# Meeting a loop and a strand edge on a DUF2835 protein

A phenylalanine juts from a loop of our target, a DUF2835 domain-containing protein from Alteromonadaceae, and a nanobody gathers hydrophobic side chains around its ring. Here we follow a ranked series of variants of that nanobody. All structures and binding effects are computed predictions, and none is an experimental measurement.

Target sequence: MLSSYFFTLDVSYTECQSLYSGSFFDVVLVAENGTRVQVPINLLKQHINSRGIYGRFRLLTDQNHKAIAFERLR

Starting nanobody: QVQLQESGGGLVQPGGSLRLSCAASGFTFSIYSMSWVRQAPGEGREWVSYISHNGGRTYYADSVKGRFTIARDNVKNTLYLLMDSLKSDDTAVYYCARLTLVLSRQRPTIVFDVWGQGTQVTVSS

Computed backbone of the complex, before any changes:
């Protein structure tokens, strides 16, 4: 059974610096419904551009809570 | 079960030394940055020191710089705080804490998501 979680993110490029610090391997994302989901930080890095991380995203997880996909919706 | 357990506190005279230990279990210790935080009687919690996951970066509060040394052993899953030149102002309960990065919408924040129960350090004149 796949689960979906949704995130609205607006992280400036400057604020993304903590993702590159090397001090963290995982990040806890807080979904739109308040659920906390721990994901590998590299999933976020795939979406960094000159704006930072901006948009609405969907995380798909399997029944063991492993991230399958993290994709921008708009 | 994620746990942190501090030990090594005690009563010491000013100018003395102590070594605190923090045993970690239930998680992959070697991928987490760690901190020591202390709380004196009647005070809020004060950050003391930080160490990165591999030990390559360390930082100290100005109040302890030059006197305290943070270290870690990722084979034994143990965090250390070596305290020298202790003063009465260092009297506090000392906690080890695991750091994590949280992101809800904007600005990622660093939080302490796992805490030990603390160990008492008393420096009496």
């Amino acid at each position: 059974m796949l689960s979906s979680y949704f995130f609205t993110l607006d992280v400036s490029y400057t604020e993304c610096q903590s993702l590159y610090s090397g001090s963290f391997f995982d990040v806890v994302l807080v979904a739109e419904n308040g659920t906390r989901v721990q994901v590998p930080i590299n999933l976020l890095k795939q979406h960094i551009n000159s704006r930072g991380i901006y948009g609405r995203f969907r995380l798909l997880t399997d029944q063991n809570h492993k991230a399958i996909a993290f994709e921008r919706l708009r | 079960q994620v746990q942190l357990q501090e030990s090594g506190g005690g009563l010491v005279q000013p100018g003395g030394s102590l070594r605190l230990s923090c045993a970690a279990s239930g998680f992959t210790f070697s991928i987490y940055s760690m901190s020591w935080v202390r709380q004196a009687p009647g005070e809020g919690r004060e950050w003391v020191s930080y160490i990165s996951h591999n030990g390559g970066r360390t930082y100290y509060a100005d109040s302890v710089k030059g006197r305290f040394t943070i270290a870690r052993d990722n084979v034994k899953n143990t965090l250390y705080l070596l305290m020298d030149s202790l003063k009465s102002d260092d009297t506090a309960v000392y906690y080890c804490a695991r750091l994590t990065l949280v992101l809800s919408r904007q600005r990622p924040t660093i939080v302490f998501d796992v805490w030990g129960q603390g160990t008492q350090v008393t420096v009496s004149s």

Numbering runs sequentially along each chain, without an antibody scheme. The phenylalanine is target F24, and around it sit L99, L101 and I110 of the binder's third binding loop, CDR3. That loop also forms backbone hydrogen bonds with target strand residues V28, V30 and D10, while CDR1 and CDR2 meet the target around S23 and F25.

Each trial changes the best binder so far, called the reference.

## The CDR3 leucines

How does L101N compare with the starting design? It is predicted to fall far short. Binder L101 nestles against target S18, F24 and V27 and makes a backbone hydrogen bond with V28. With asparagine, no reliable binding arrangement emerges, plausibly because a polar amide is a poor partner for this largely greasy patch.

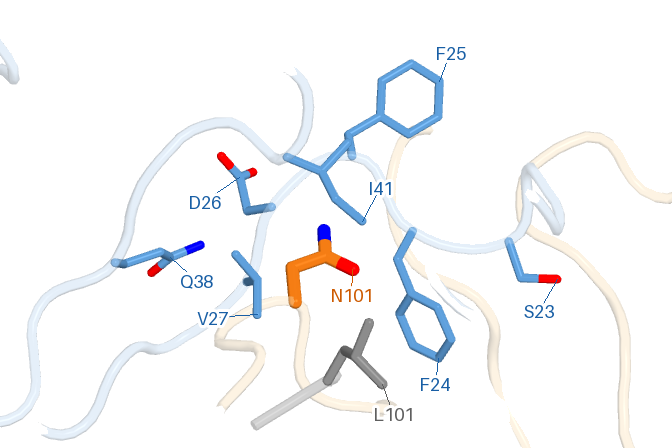
L101N laid onto the earlier pose, with the old side chain gray, the new one orange and target residues, including F24 and V27, blue. Dashes in these pictures mark polar contacts in a single prediction; some don't hold up in repeat predictions, and the text doesn't count them.

What does L103P do to binding? It is expected to impair it severely. Binder L103 lies against target L9, V11 and L29, while its backbone pairs with V28 and V30. The variant cannot be placed with confidence. Proline lacks a backbone NH and fits poorly into strands, so it may spoil both pairing and packing.

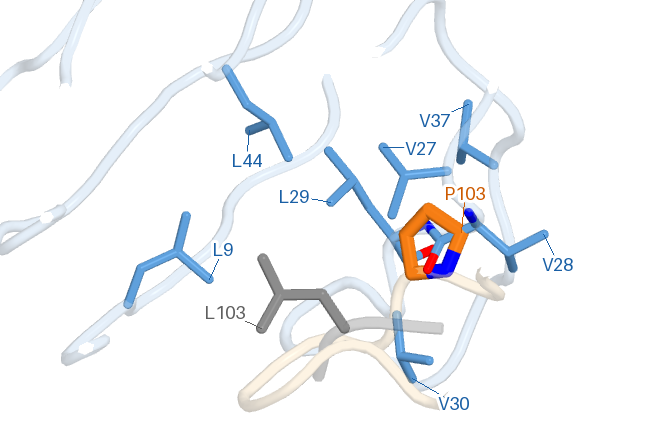
L103P laid onto the earlier pose, near target L9, V28, L29 and V30.

## Around target F25 and D10

Are I31K and Q106R together harmful or helpful? Helpful, by prediction, and the pair becomes the reference. In CDR1, lysine touches target F25 as isoleucine does; in CDR3, arginine takes over glutamine's contact with target D10. Added positive charge may suit this acidic neighborhood, but the partners stay the same and neither change can claim the credit alone.

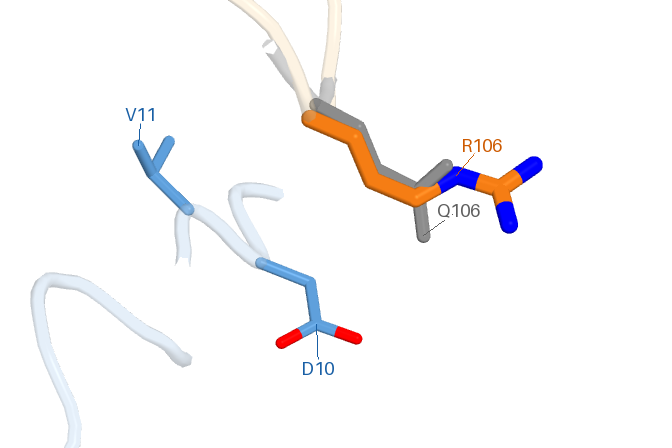
Q106R beside target D10 and V11.

Do H53R and R105S improve affinity? No, predicted affinity drops. In CDR2, arginine keeps histidine's hydrogen bond to the target G22 backbone and its contact with F25, and also reaches S23. Serine at binder position 105 preserves the backbone bond to target D10. These contacts do not explain the decline.

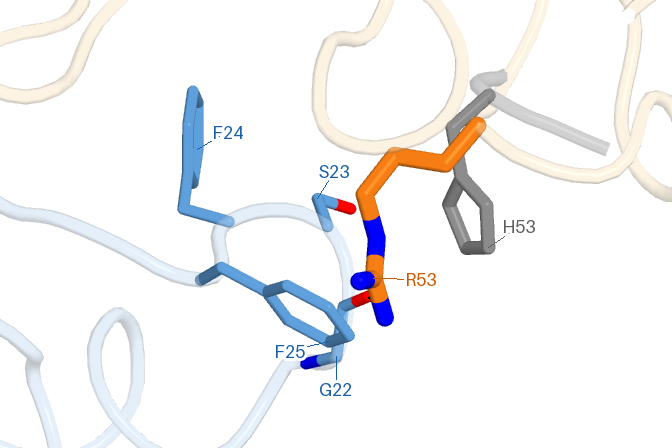
H53R beside target G22, S23 and F25.

## Along CDR3

How do T100S and P108R fare against the reference? They probably underperform it by a wide margin. Binder T100 only grazes target F24 and V28, while P108 rests against target V11. The variant has no dependable modelled position. Trading a rigid proline for a long, charged residue could unsettle the loop, though the serine may contribute.

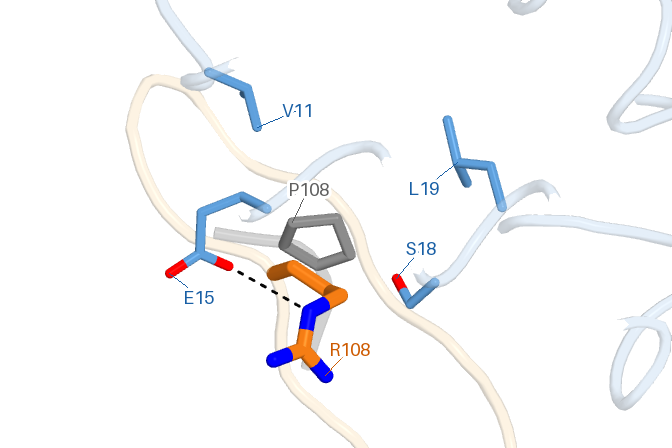
P108R near target V11, E15, S18 and L19.

What effect does R105K have? It leaves predicted binding about unchanged, so arginine stays. Lysine keeps the backbone hydrogen bond to target D10 and adds a contact with T8. A bond between backbones needs no particular side chain, which may explain the tolerance.

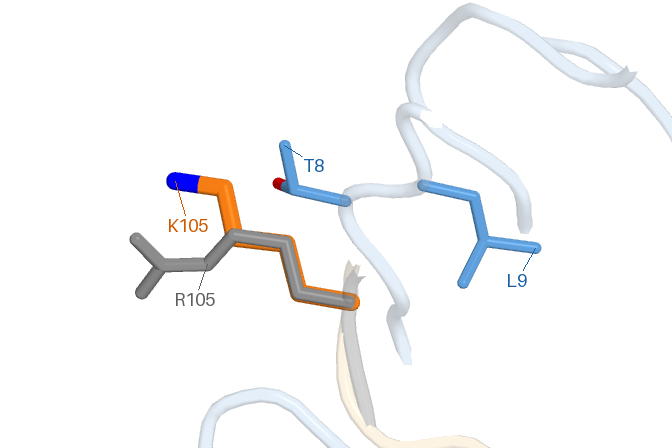
R105K beside target T8 and L9.

Do L101G and R106S hurt or help? They hurt badly in the prediction, which yields no trustworthy complex. Glycine removes the binder side chain that meets target F24 and V27, and serine replaces the arginine beside target D10. Given the L101N result, the missing leucine is the likelier cause, although this trial cannot separate them.

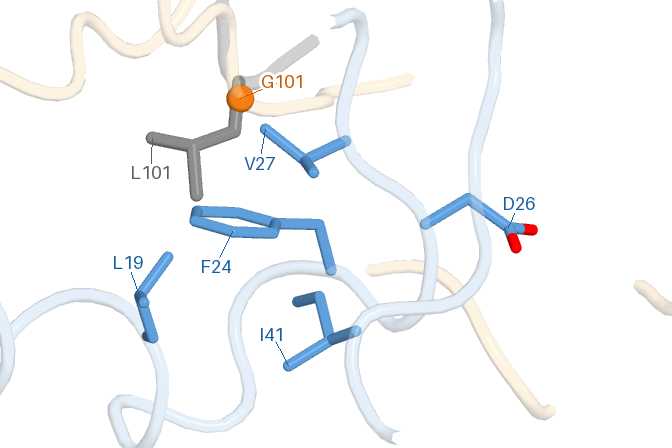
L101G near target L19, F24, V27 and I41.

## CDR1, CDR2 and the aromatic loop

Does combining K31R with F112Y raise affinity? Yes, computed affinity improves, and both changes enter the reference. Binder R31 keeps lysine's contact with target F25 and adds a salt bridge to D26. Binder position 112 has no steady target contact with either ring. The bridge is a tempting explanation, but an indirect effect of the tyrosine is also possible.

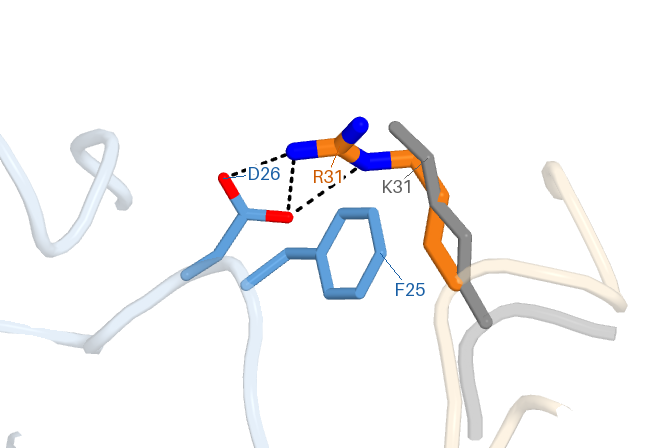
K31R beside target F25 and D26.

How does S33P measure up? It probably outperforms the reference, and it is carried forward. Binder S33 hydrogen-bonds to the target S23 backbone, whereas proline leans against F24. Binder H53 also loses its bond to target G22. Extra nonpolar contact with the ring, perhaps helped by a stiffer CDR1, seems to outweigh the lost hydrogen bonds.

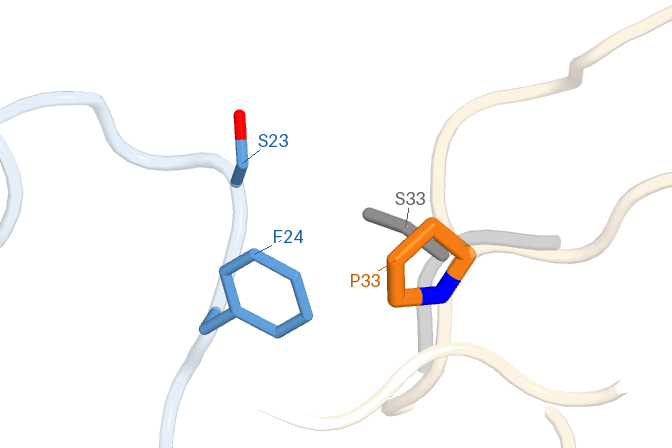
S33P beside target S23 and F24.

What does H53Q do to binding? It weakens it in the prediction. Binder H53 now rests against target F25; glutamine keeps that contact, touches S23 and hydrogen-bonds to its backbone. Histidine's flat ring may simply suit F25 better than a flexible chain, which would also fit the trial containing H53R.

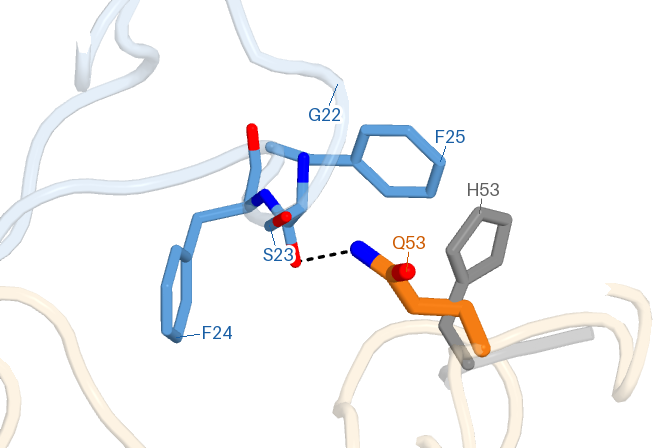
H53Q near target S23, F24 and F25.

## Where CDR3 joins the target strands

Is L103G harmful or helpful? Very harmful, according to the prediction, with no convincing placement on the target. Glycine can in principle keep the backbone bonds to target V28 and V30, but it has no side chain to offer L9, V11 and L29. Alongside L103P, this suggests that the leucine's bulk helps hold the pairing in place.

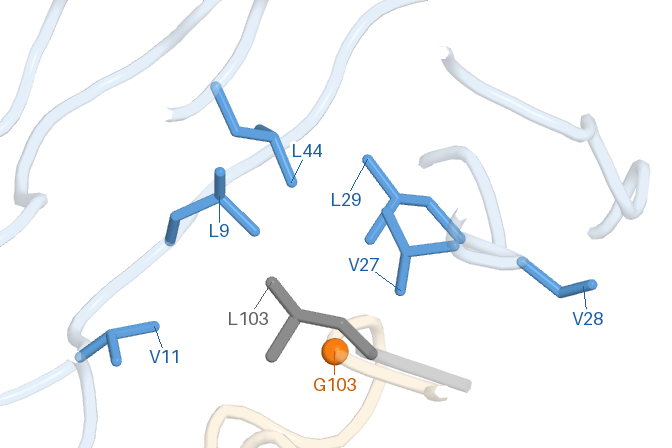
L103G near target L9, V11 and L29.

Does L101N improve affinity in the current reference? No, predicted affinity drops, though less steeply than in the starting design. Asparagine retains the contact with target F24 and the backbone bond to V28 but loses V27, and binder T100 slips away from target V28. The changes adopted in between may cushion the loss of hydrophobic packing.

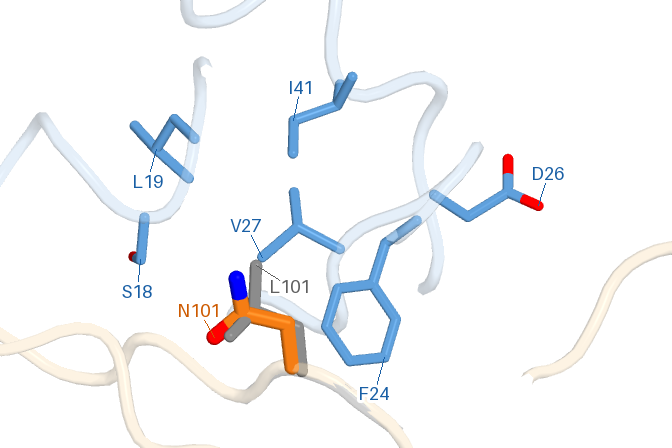
L101N near target S18, F24 and V27.

How does R105Y compare with the reference? It probably matches it, and is not adopted. Tyrosine spreads across target T8, L9 and D10 while the backbone bond to D10 persists. As with lysine here, added side-chain contact brings no clear benefit.

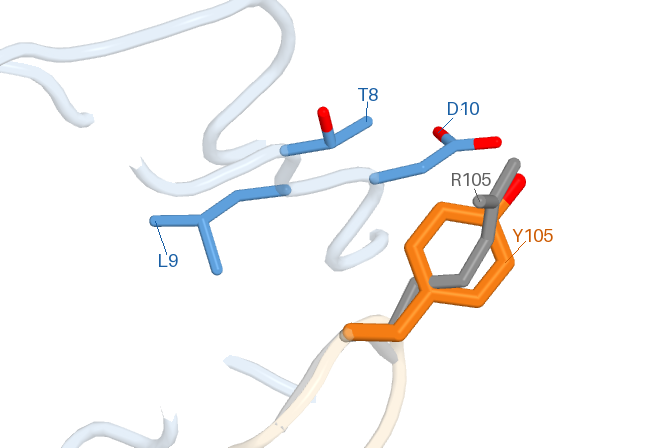
R105Y beside target T8, L9 and D10.

## Beside target V28 and the acidic residues

What do S30G and T100V do together? They leave modelled binding much as it is, and the reference stands. The binder gives up a faint touch of target F25 at position 30, and valine only brushes target F24 and V28, where threonine sits against V28. Binder R106 also loses the salt bridge it makes to target D10 in the reference. None of these interactions looks decisive.

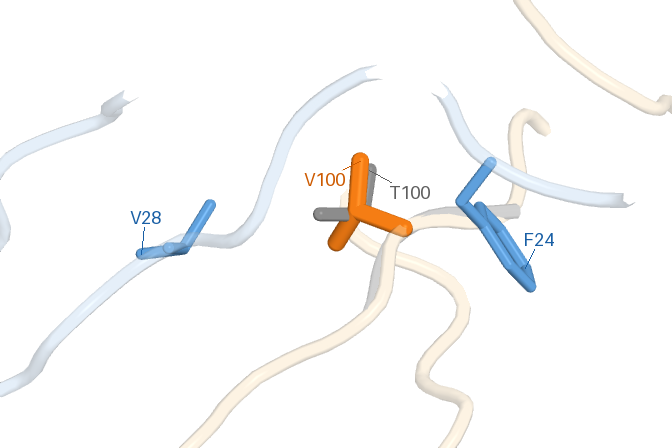
T100V beside target F24 and V28.

Are R31K and R107K a help or a hindrance? Neither, by prediction, so both arginines remain. The lysines still touch target F25 and E15 respectively, but the salt bridges to D26 and E15 disappear. That cautions against crediting the earlier gain from K31R and F112Y to the D26 bridge alone.

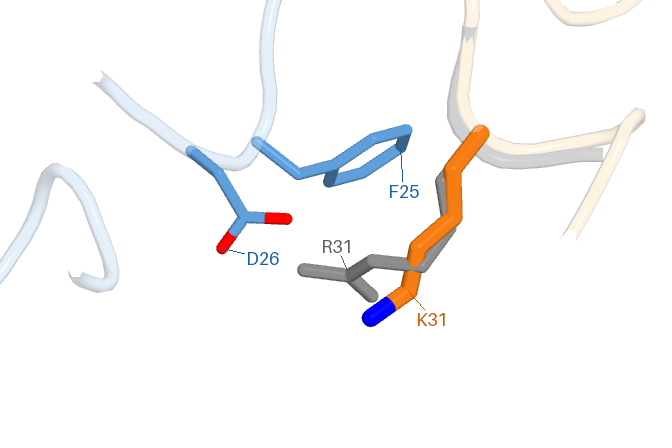
R31K beside target F25 and D26.

Does T100G strengthen binding? No, expected affinity holds about steady, and threonine is kept. Glycine gives up the contact with target V28 and only skims F24. The side chain at binder position 100 appears dispensable, which points suspicion toward P108R in the earlier pairing with T100S.

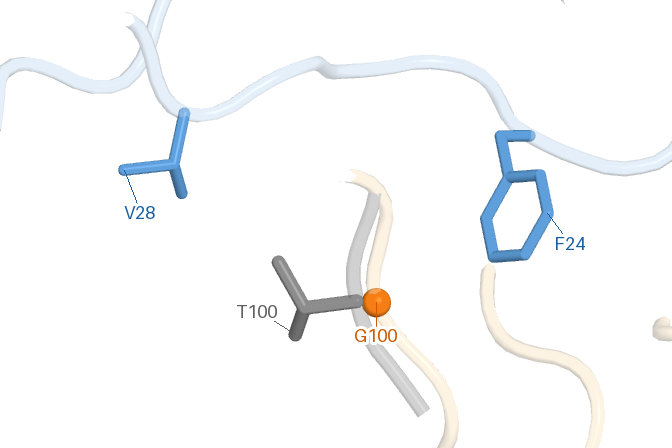
T100G near target F24 and V28.

Where does R106V stand against the reference? Probably about level, so it is not carried forward. The salt bridge to target D10 gives way to glancing contacts with D10, V11, S12 and E15. Charge pairs often gain little when water competes for both partners, as may be the case here.

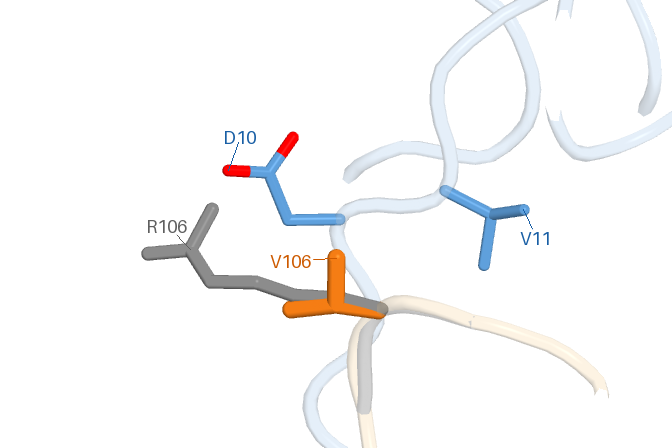
R106V beside target D10 and V11.

## The hydrophobic stretch around target F24

What happens to binding with L99V and L101H? It is predicted to suffer greatly. Both binder leucines touch target F24, and L101 also meets V27 and pairs with the V28 backbone. The variant finds no credible docked position. A shorter side chain at 99 and a polar ring at 101 could each disturb this cluster.

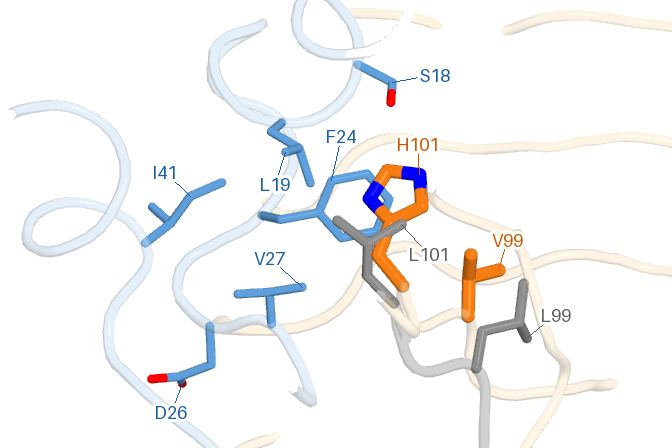
L99V and L101H near target L19, F24 and V27.

Is pairing L99I with V102I harmful or helpful? Harmful, the prediction says, so neither is kept. Binder I99 still touches target F24, and I102 presses against target V28, V30 and R36, which valine only grazes. The contacts give no clear reason for the loss; altered branching at 99 or crowding at 102 might be responsible.

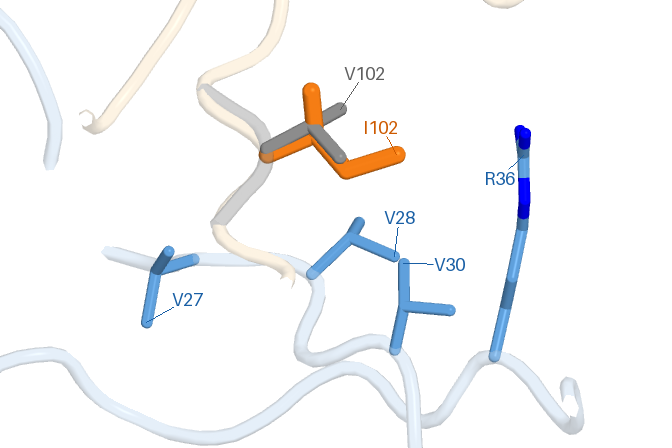
V102I beside target V27, V28, V30 and R36.

## The whole interface

The best design overall is the reference established by S33P. It differs from the start by I31R, S33P, Q106R and F112Y, ranks far above it in predicted binding, and has a confidently modelled interface.

Its sequence: QVQLQESGGGLVQPGGSLRLSCAASGFTFSRYPMSWVRQAPGEGREWVSYISHNGGRTYYADSVKGRFTIARDNVKNTLYLLMDSLKSDDTAVYYCARLTLVLSRRRPTIVYDVWGQGTQVTVSS

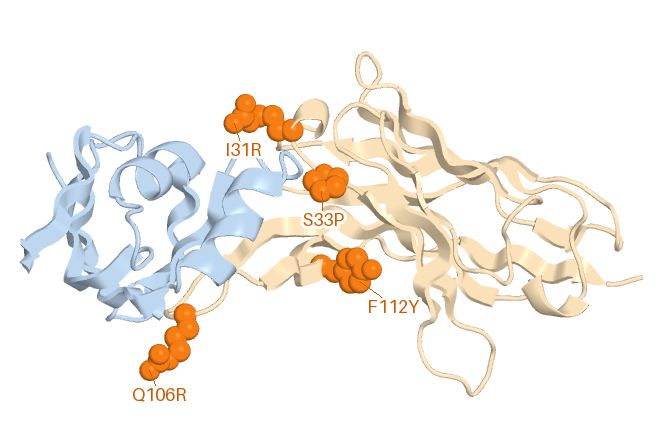
The final complex, with the target pale blue, the binder pale orange and side chains that differ from the start as orange spheres.

What does this target want? The predictions favor a CDR3 that pairs its backbone with target V28, V30 and D10 and anchors itself with leucines: L101 against target F24 and V27, and L103 against target L9, V11 and L29. They also favor nonpolar company for target F24, supplied by binder P33 and L99 along with the untested I110, and histidine at binder position 53 beside target F25.

The surrounding positions allow more freedom. Binder position 100 accepts glycine or valine, 105 accepts lysine or tyrosine, and 106 accepts valine. Lysine or arginine at 31 features in the better designs, yet none of the salt bridges appears essential.

The predictions argue against polar residues or glycine at binder position 101, and against glycine or proline at 103. They also suggest caution in replacing P108, L99 or V102, though that evidence comes only from paired changes. Above all, they favor preserving the fit of the hydrophobic core over adding contacts at its edges.